# Binder variants against an SCP2 domain-containing protein from Bacillales

A methionine projects from a helix of the target, an SCP2 domain-containing protein from Bacillales, into the middle of the site covered by a 67-residue helical minibinder. All structures and mutational effects described here come from computation, and none is measured experimentally.

Target sequence: MSEQVTNASLAEIKQYIEKELNENPAPIADVNVVYQFDLTGDEEDSFQLQLNGGQAKVVPTSETTADCTLVMSADSFRKFLTGKLSGTVAFMTGKLKIKGELAKAMKLEQILKQYNING

Starting binder sequence: QNPADQVLSLGLFTEEDLRFYIAEAAKYAGDPRVRRVLRRYRRGRYASLRAFLRELYRVRSDVVLNQ

The two are predicted to dock like this:
């Protein structure tokens, strides 16, 4: 269910993402991508999900260059994680902007769906 | 450079995505141009899904920019 993400702080969401991905590294085993999230609106934030060799780290954005940056409101971010906002539709409606390859951003959505992040 | 073309060429647009996108566009159905595009789709007046999505994207974007 999506209650855990919907009501959670961004800090709690970041910890949950990192924990879930490291506990089951098979979907990210061959993924070596630095994703960045630039969240806008009421909860402005910038952080990176760094995927390397089956390990995941969620860190504040710093000097590390991202391979793919996803720009969206914090509200859209929560909906994205809980399956209430399709990444494809968000891209088409302008709710999601992507710096980098669209395919990489959609791959991340596919990866996250393999976890119980929305439950 | 049309986002609809990008999404379709990557094979990423599911039937669920279509429902979501139509629902999002319907929020602007106060504008008769949006209503017309949606009606034409329901009546099978587009040659392809690509043709429908290209026009819906263009019309919706114009309406959003001119609110």
């Amino acid at each position: 269910m999506s209650e855990q993400v919907t009501n959670a702080s961004l800090a709690e969401i970041k910890q949950y993402i990192e924990k879930e991905l490291n506990e089951n590294p098979a979907p990210i085993a061959d993924v070596n991508v630095v994703y960045q999230f630039d969240l806008t609106g009421d909860e402005e934030d910038s952080f990176q999900l760094q995927l390397n060799g089956g390990q995941a780290k969620v860190v504040p954005t710093s000097e590390t260059t991202a391979d793919c940056t996803l720009v969206m409101s914090a509200d859209s971010f929560r909906k994205f994680l809980t399956g209430k906002l399709s990444g494809t539709v968000a891209f088409m409606t302008g709710k999601l902007k992507i710096k980098g390859e669209l395919a990489k951003a959609m791959k991340l959505e596919q990866i996250l769906k393999q976890y119980n992040i929305n439950g | 450079q049309n986002p609809a073309d990008q999404v379709l060429s990557l094979g990423l647009f599911t039937e669920e995505d279509l429902r979501f996108y139509i629902a999002e566009a319907a929020k602007y159905a106060g504008d008769p141009r949006v209503r017309r595009v949606l009606r034409r789709y329901r009546r099978g007046r587009y040659a392809s899904l690509r043709a429908f999505l290209r026009e819906l994207y263009r019309v919706r974007s114009d309406v959003v920019l001119n609110q």

Each design is made from, and compared with, the reference, meaning the best design so far. All mutations are in the binder.

## The central patch around target Met92

The first design changes phenylalanine 13 to serine and arginine 60 to leucine. Phe13, in a loop, rests against target Thr88 and Met92, while Arg60, in helix 4, meets target Thr93. The result is expected to be a much weaker binder. No reliable pose emerges, and either mutation could be responsible.

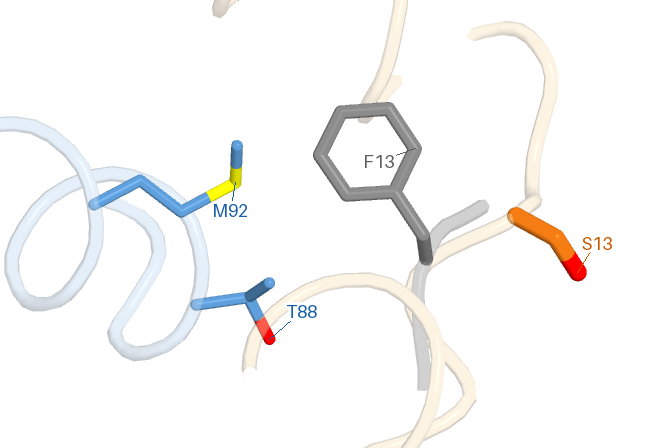
Phenylalanine 13 (gray) to serine (orange), overlaid on the reference pose, with target Thr88 and Met92 (blue). In every panel, a dashed line is a polar contact in that particular model; some don't hold up in repeat predictions, and the text doesn't count them.

Phenylalanine 13 to aspartate is next paired with tyrosine 21 to arginine. Tyr21, in helix 2, covers target Val89, Met92 and Thr93. A much weaker binder is predicted, plausibly because two charges replace aromatic rings over a largely nonpolar surface.

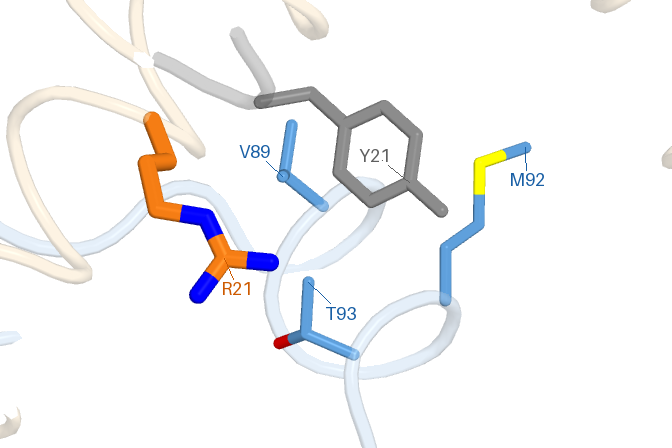
Tyrosine 21 to arginine, with target Val89, Met92 and Thr93.

Another design combines leucine 10 to methionine with aspartate 17 to glutamate. Leu10 contacts target Leu102, and Asp17 hydrogen-bonds to target Ser86 while touching Thr88. Although both changes are conservative, binding is expected to be far weaker. A longer acid may miss the hydrogen bond, but its effect cannot be separated from that of the methionine.

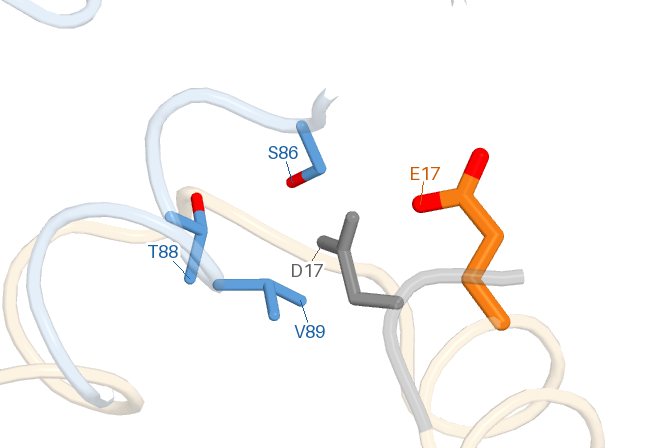
Aspartate 17 to glutamate, overlaid on the reference pose, with target Ser86, Thr88 and Val89.

Valine 7 to alanine shortens a helix 1 side chain seated among target Thr88, Phe91 and Met92. This design is expected to be a weaker binder. Its placement is uncertain, but removing two methyl groups probably leaves that space underfilled.

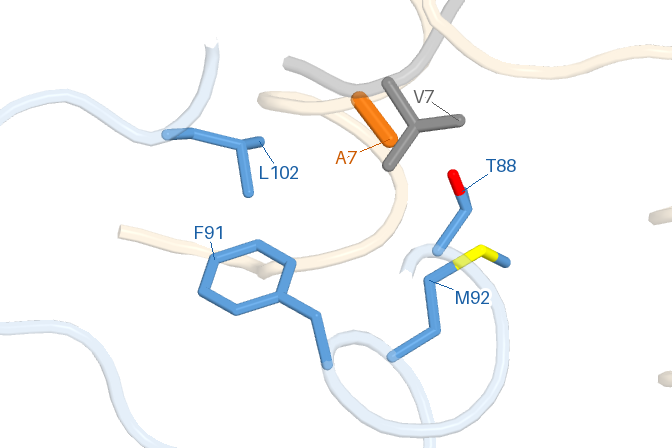
Valine 7 to alanine, with target Thr88, Phe91, Met92 and Leu102.

Valine 7 to tryptophan puts a large double ring among the same target residues. The prediction is a much weaker binder, which suggests that the indole cannot fit without disturbing its neighbors.

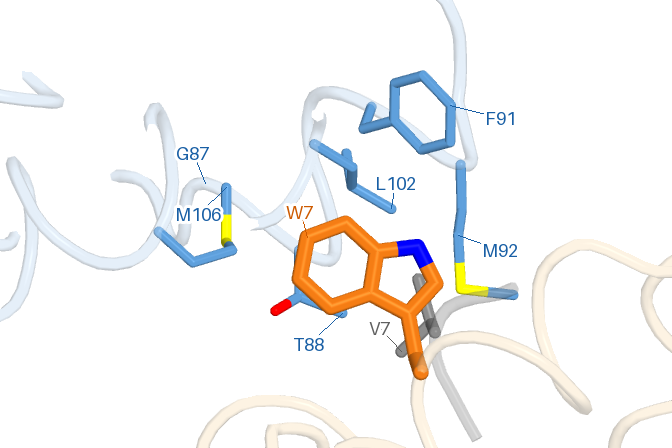
Valine 7 to tryptophan, with target Gly87, Thr88, Phe91, Met92, Leu102 and Met106.

Phenylalanine 13 to lysine, made alone, replaces the ring lying on target Thr88 and Met92. Expected binding is far weaker. Together with the serine and aspartate designs, this implies that the loop needs a nonpolar side chain here.

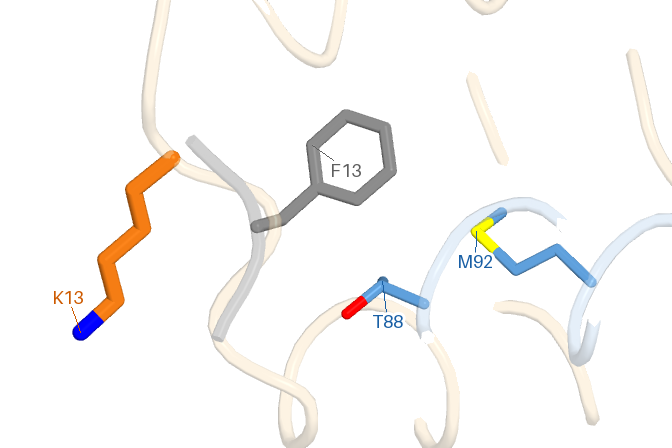
Phenylalanine 13 to lysine, overlaid on the reference pose, with target Thr88 and Met92.

Valine 7 to phenylalanine is combined with leucine 12 to methionine, altering both the contact with target Thr88, Phe91 and Met92 and the loop's contact with target Met106. The pair is expected to give a weaker binder. Crowding at position 7 would be consistent with the tryptophan result, though Met12 may also contribute.

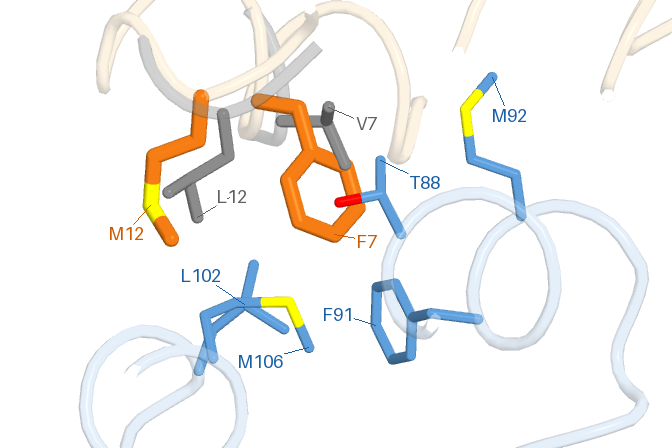
Valine 7 to phenylalanine and leucine 12 to methionine, with target Thr88, Phe91, Met92, Leu102 and Met106.

## Helix 2 over target Val89 and Thr93

Phenylalanine 13 to asparagine and tyrosine 21 to phenylalanine together change two rings that touch target Met92. This design is expected to be a much weaker binder. Asparagine fits the pattern of polar residues faring poorly at position 13, but the pair does not isolate it.

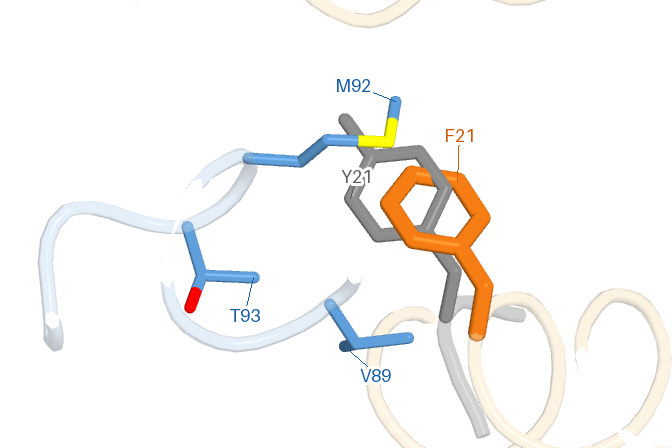
Tyrosine 21 to phenylalanine, overlaid on the reference pose, with target Val89, Met92 and Thr93.

On its own, tyrosine 21 to phenylalanine removes only the hydroxyl from the ring spanning target Val89, Met92 and Thr93. Much weaker binding is again predicted. The hydroxyl appears to matter, yet the reference shows no hydrogen bond from it to the target, so the contacts leave this unexplained.

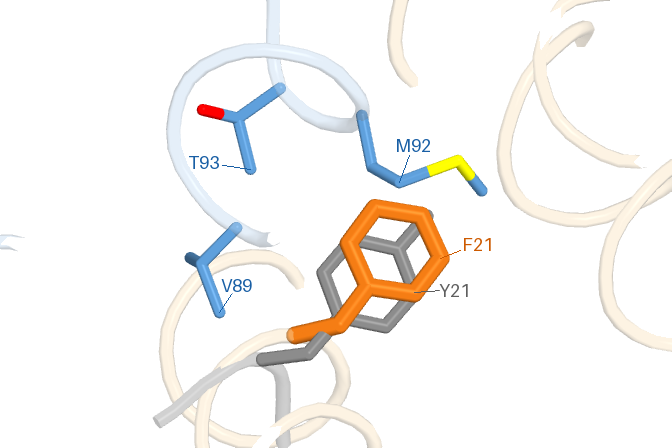
Tyrosine 21 to phenylalanine, with target Val89, Met92 and Thr93.

Tyrosine 21 to glutamine offers the same target residues a flexible amide. The design is expected to bind far more weakly, suggesting that a polar tip cannot stand in for the whole phenol. The starting binder remains the reference.

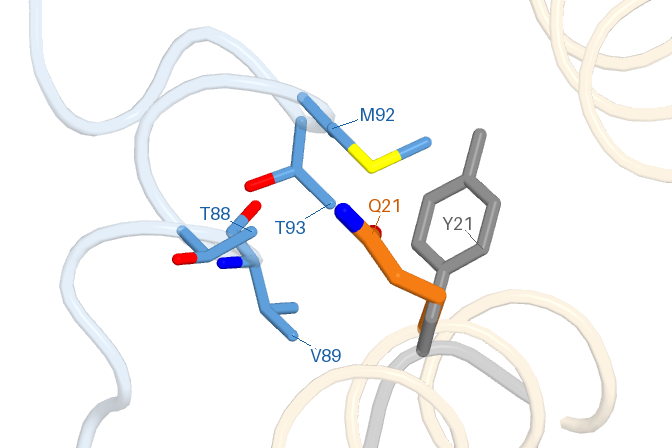
Tyrosine 21 to glutamine, overlaid on the reference pose, with target Thr88, Val89, Met92 and Thr93.

## Helices 1 and 2 and their connecting loop

Alanine 4 to phenylalanine is made alongside glutamate 15 to proline. Ala4 only grazes target Met92, and Glu15, early in helix 2, has no persistent target contact. This design is expected to be a stronger binder and becomes the reference. Phe4 now lies against Met92, while binder Pro3 loses contact with Met92 and binder Phe13 with Thr88. The gain could reflect the added packing or a proline stiffening the start of the helix.

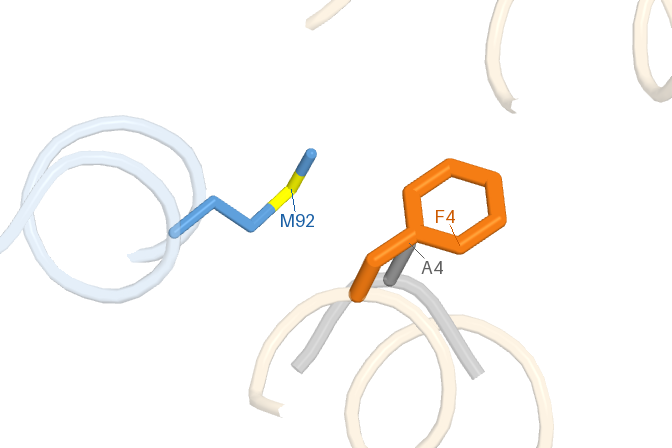
Alanine 4 to phenylalanine, with target Met92.

Glutamate 16 to aspartate and glutamate 24 to lysine alter residues that, in this reference, form salt bridges with target Lys113 and Lys95, respectively. A much weaker binder is expected. The pose is unreliable, but Lys24 would probably repel Lys95, and the shorter Asp16 may fall short of its partner.

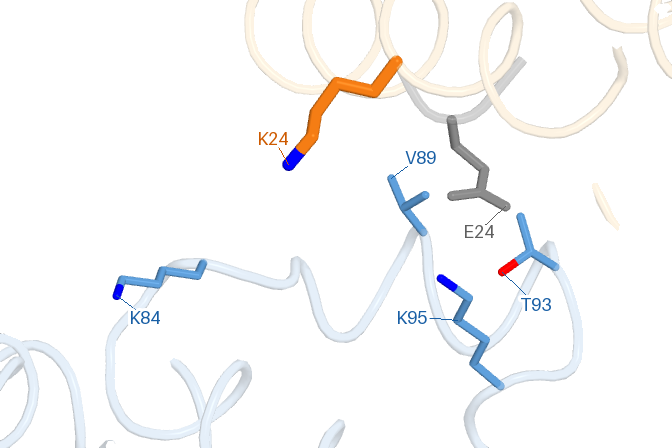
Glutamate 24 to lysine, overlaid on the reference pose, with target Lys84, Val89, Thr93 and Lys95.

Tyrosine 21 to leucine exchanges the ring on target Val89, Met92 and Thr93 for a branched aliphatic group. Predicted binding is far weaker. Hydrophobicity alone seems insufficient, and the position may need both the shape and the hydroxyl of tyrosine.

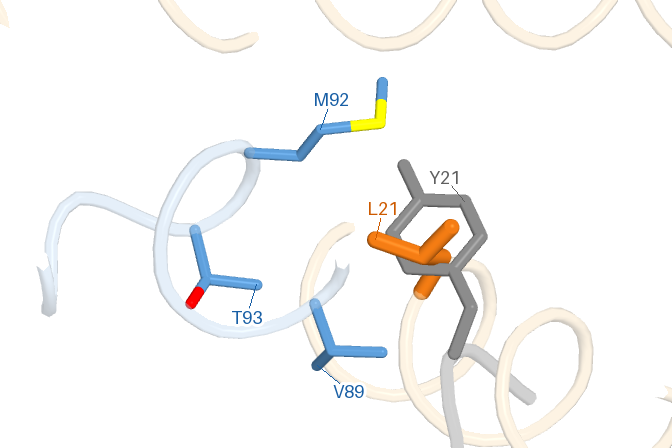
Tyrosine 21 to leucine, with target Val89, Met92 and Thr93.

Phenylalanine 13 to methionine accompanies phenylalanine 20 to glutamate. In the reference, Phe13 touches target Met92, and Phe20 lies along target Lys84, Ser86 and Val89. The combination is expected to be a stronger binder, and both mutations are carried forward. Met13 keeps the Met92 contact, while Glu20 touches Ser86 and Val89 and hydrogen-bonds to the Ser86 backbone. The salt bridge from binder Glu16 to target Lys113 disappears. Methionine plausibly preserves nonpolar packing while glutamate suits the exposed target loop, although neither is tested alone.

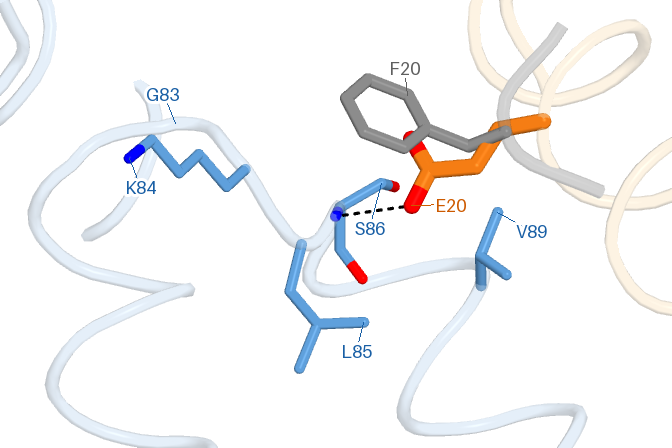
Phenylalanine 20 to glutamate, with target Gly83, Lys84, Leu85, Ser86 and Val89.

Glutamine 6 to phenylalanine and arginine 60 to lysine change side chains that lean on target Phe91 and Thr93, respectively. Together they are expected to make a much weaker binder. Without a dependable pose, the cause remains unclear.

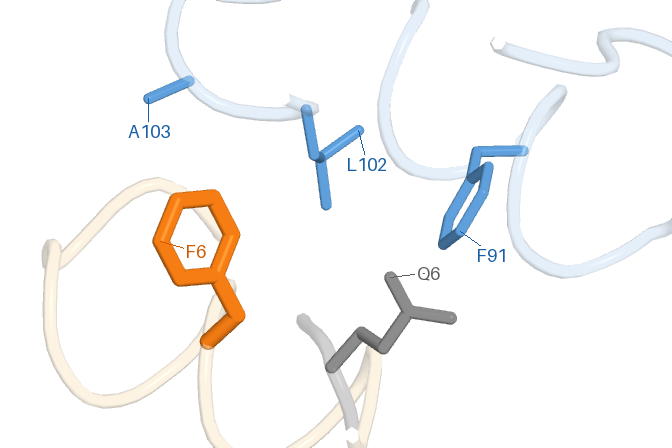
Glutamine 6 to phenylalanine, with target Phe91, Leu102 and Ala103.

Valine 7 to tryptophan is repeated on the current reference, where the valine still sits among target Thr88, Phe91 and Met92. Here too, a much weaker binder is predicted. Trp7 reaches target Gly87, Thr88, Phe91, Ile98, Leu102 and Met106 and hydrogen-bonds to Thr88, but leaves Met92. Binder Gln6 shifts from Phe91 to Leu102, Leu12 loses Leu102, and Glu20 loses its bond to the Ser86 backbone. The ring apparently gains its contacts at the expense of the surrounding interface.

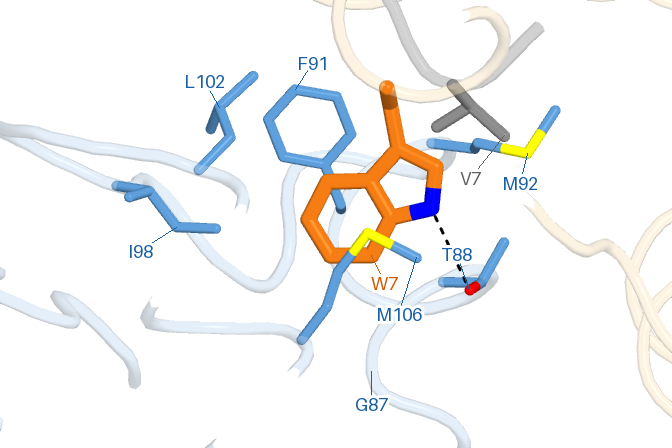
Valine 7 to tryptophan, with target Gly87, Thr88, Phe91, Met92, Ile98, Leu102 and Met106.

Leucine 12 to isoleucine is paired with glutamate 20 to phenylalanine. Leu12 contacts target Leu102 and Met106, and Glu20 engages target Ser86 and Val89. This design is expected to bind much more weakly. Ile12 keeps both partners and adds Thr88, whereas Phe20 touches Lys84 and Ser86 without the hydrogen bond or the Val89 contact. Binder Tyr57 also loses contact with target Met92. The losses at position 20 are a possible cause, but isoleucine's different branching could also strain the loop.

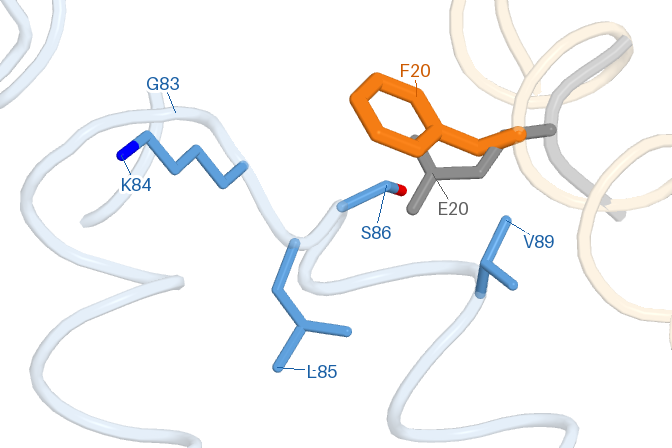
Glutamate 20 to phenylalanine, with target Gly83, Lys84, Leu85, Ser86 and Val89.

Phenylalanine 4 to alanine removes the ring resting on target Met92 and restores the starting residue. The result is expected to be a stronger binder and replaces the reference. Ala4 still touches Met92, the backbone of binder Leu12 gains a hydrogen bond to target Thr88, and binder Met13 also reaches Thr88. The smaller side chain may let the loop settle closer. This hints that Pro15 supplied the earlier gain, although positions 13 and 20 have changed in between.

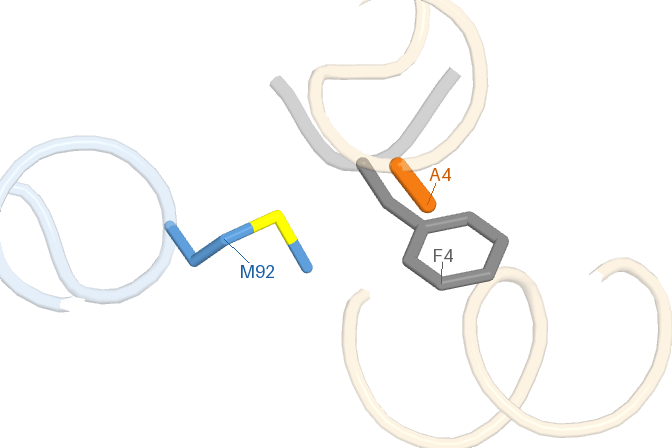
Phenylalanine 4 to alanine, with target Met92.

## The whole interface

This last design is the best of the series, with a confidently modelled interface, and is expected to be a much stronger binder than the start. It carries phenylalanine 13 to methionine, glutamate 15 to proline and phenylalanine 20 to glutamate.

Final binder sequence: QNPADQVLSLGLMTPEDLREYIAEAAKYAGDPRVRRVLRRYRRGRYASLRAFLRELYRVRSDVVLNQ

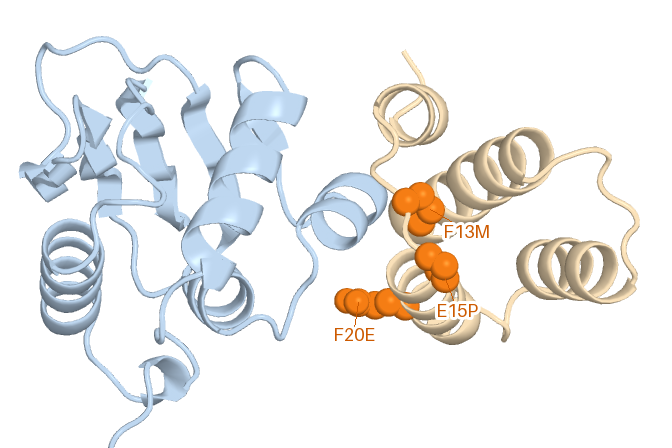
The final complex, with the target in pale blue, the binder in pale orange and side chains that differ from the start as orange spheres.

The predictions favor a closely fitted, mostly nonpolar cover over target Thr88, Val89, Phe91 and Met92. The clearest preferences in the binder are a compact, branched valine at position 7, tyrosine specifically at 21, and a nonpolar methionine or phenylalanine at 13. Alanine is preferred to phenylalanine at 4 in the final setting, and Leu10 and Leu12 extend the cover to target Leu102 and Met106.

At the rim, where the evidence comes from paired mutations, the predictions favor binder Asp17 beside target Ser86, Glu24 opposite Lys95, Gln6 on Phe91 and Arg60 on Thr93. Pro15 and Glu20 also belong to the favored combination, although in the final model Glu20 shows only its Val89 contact. The predictions argue against shrinking or enlarging Val7, replacing Tyr21, placing polar or charged residues at 13 and, less certainly, setting a positive charge opposite target Lys95.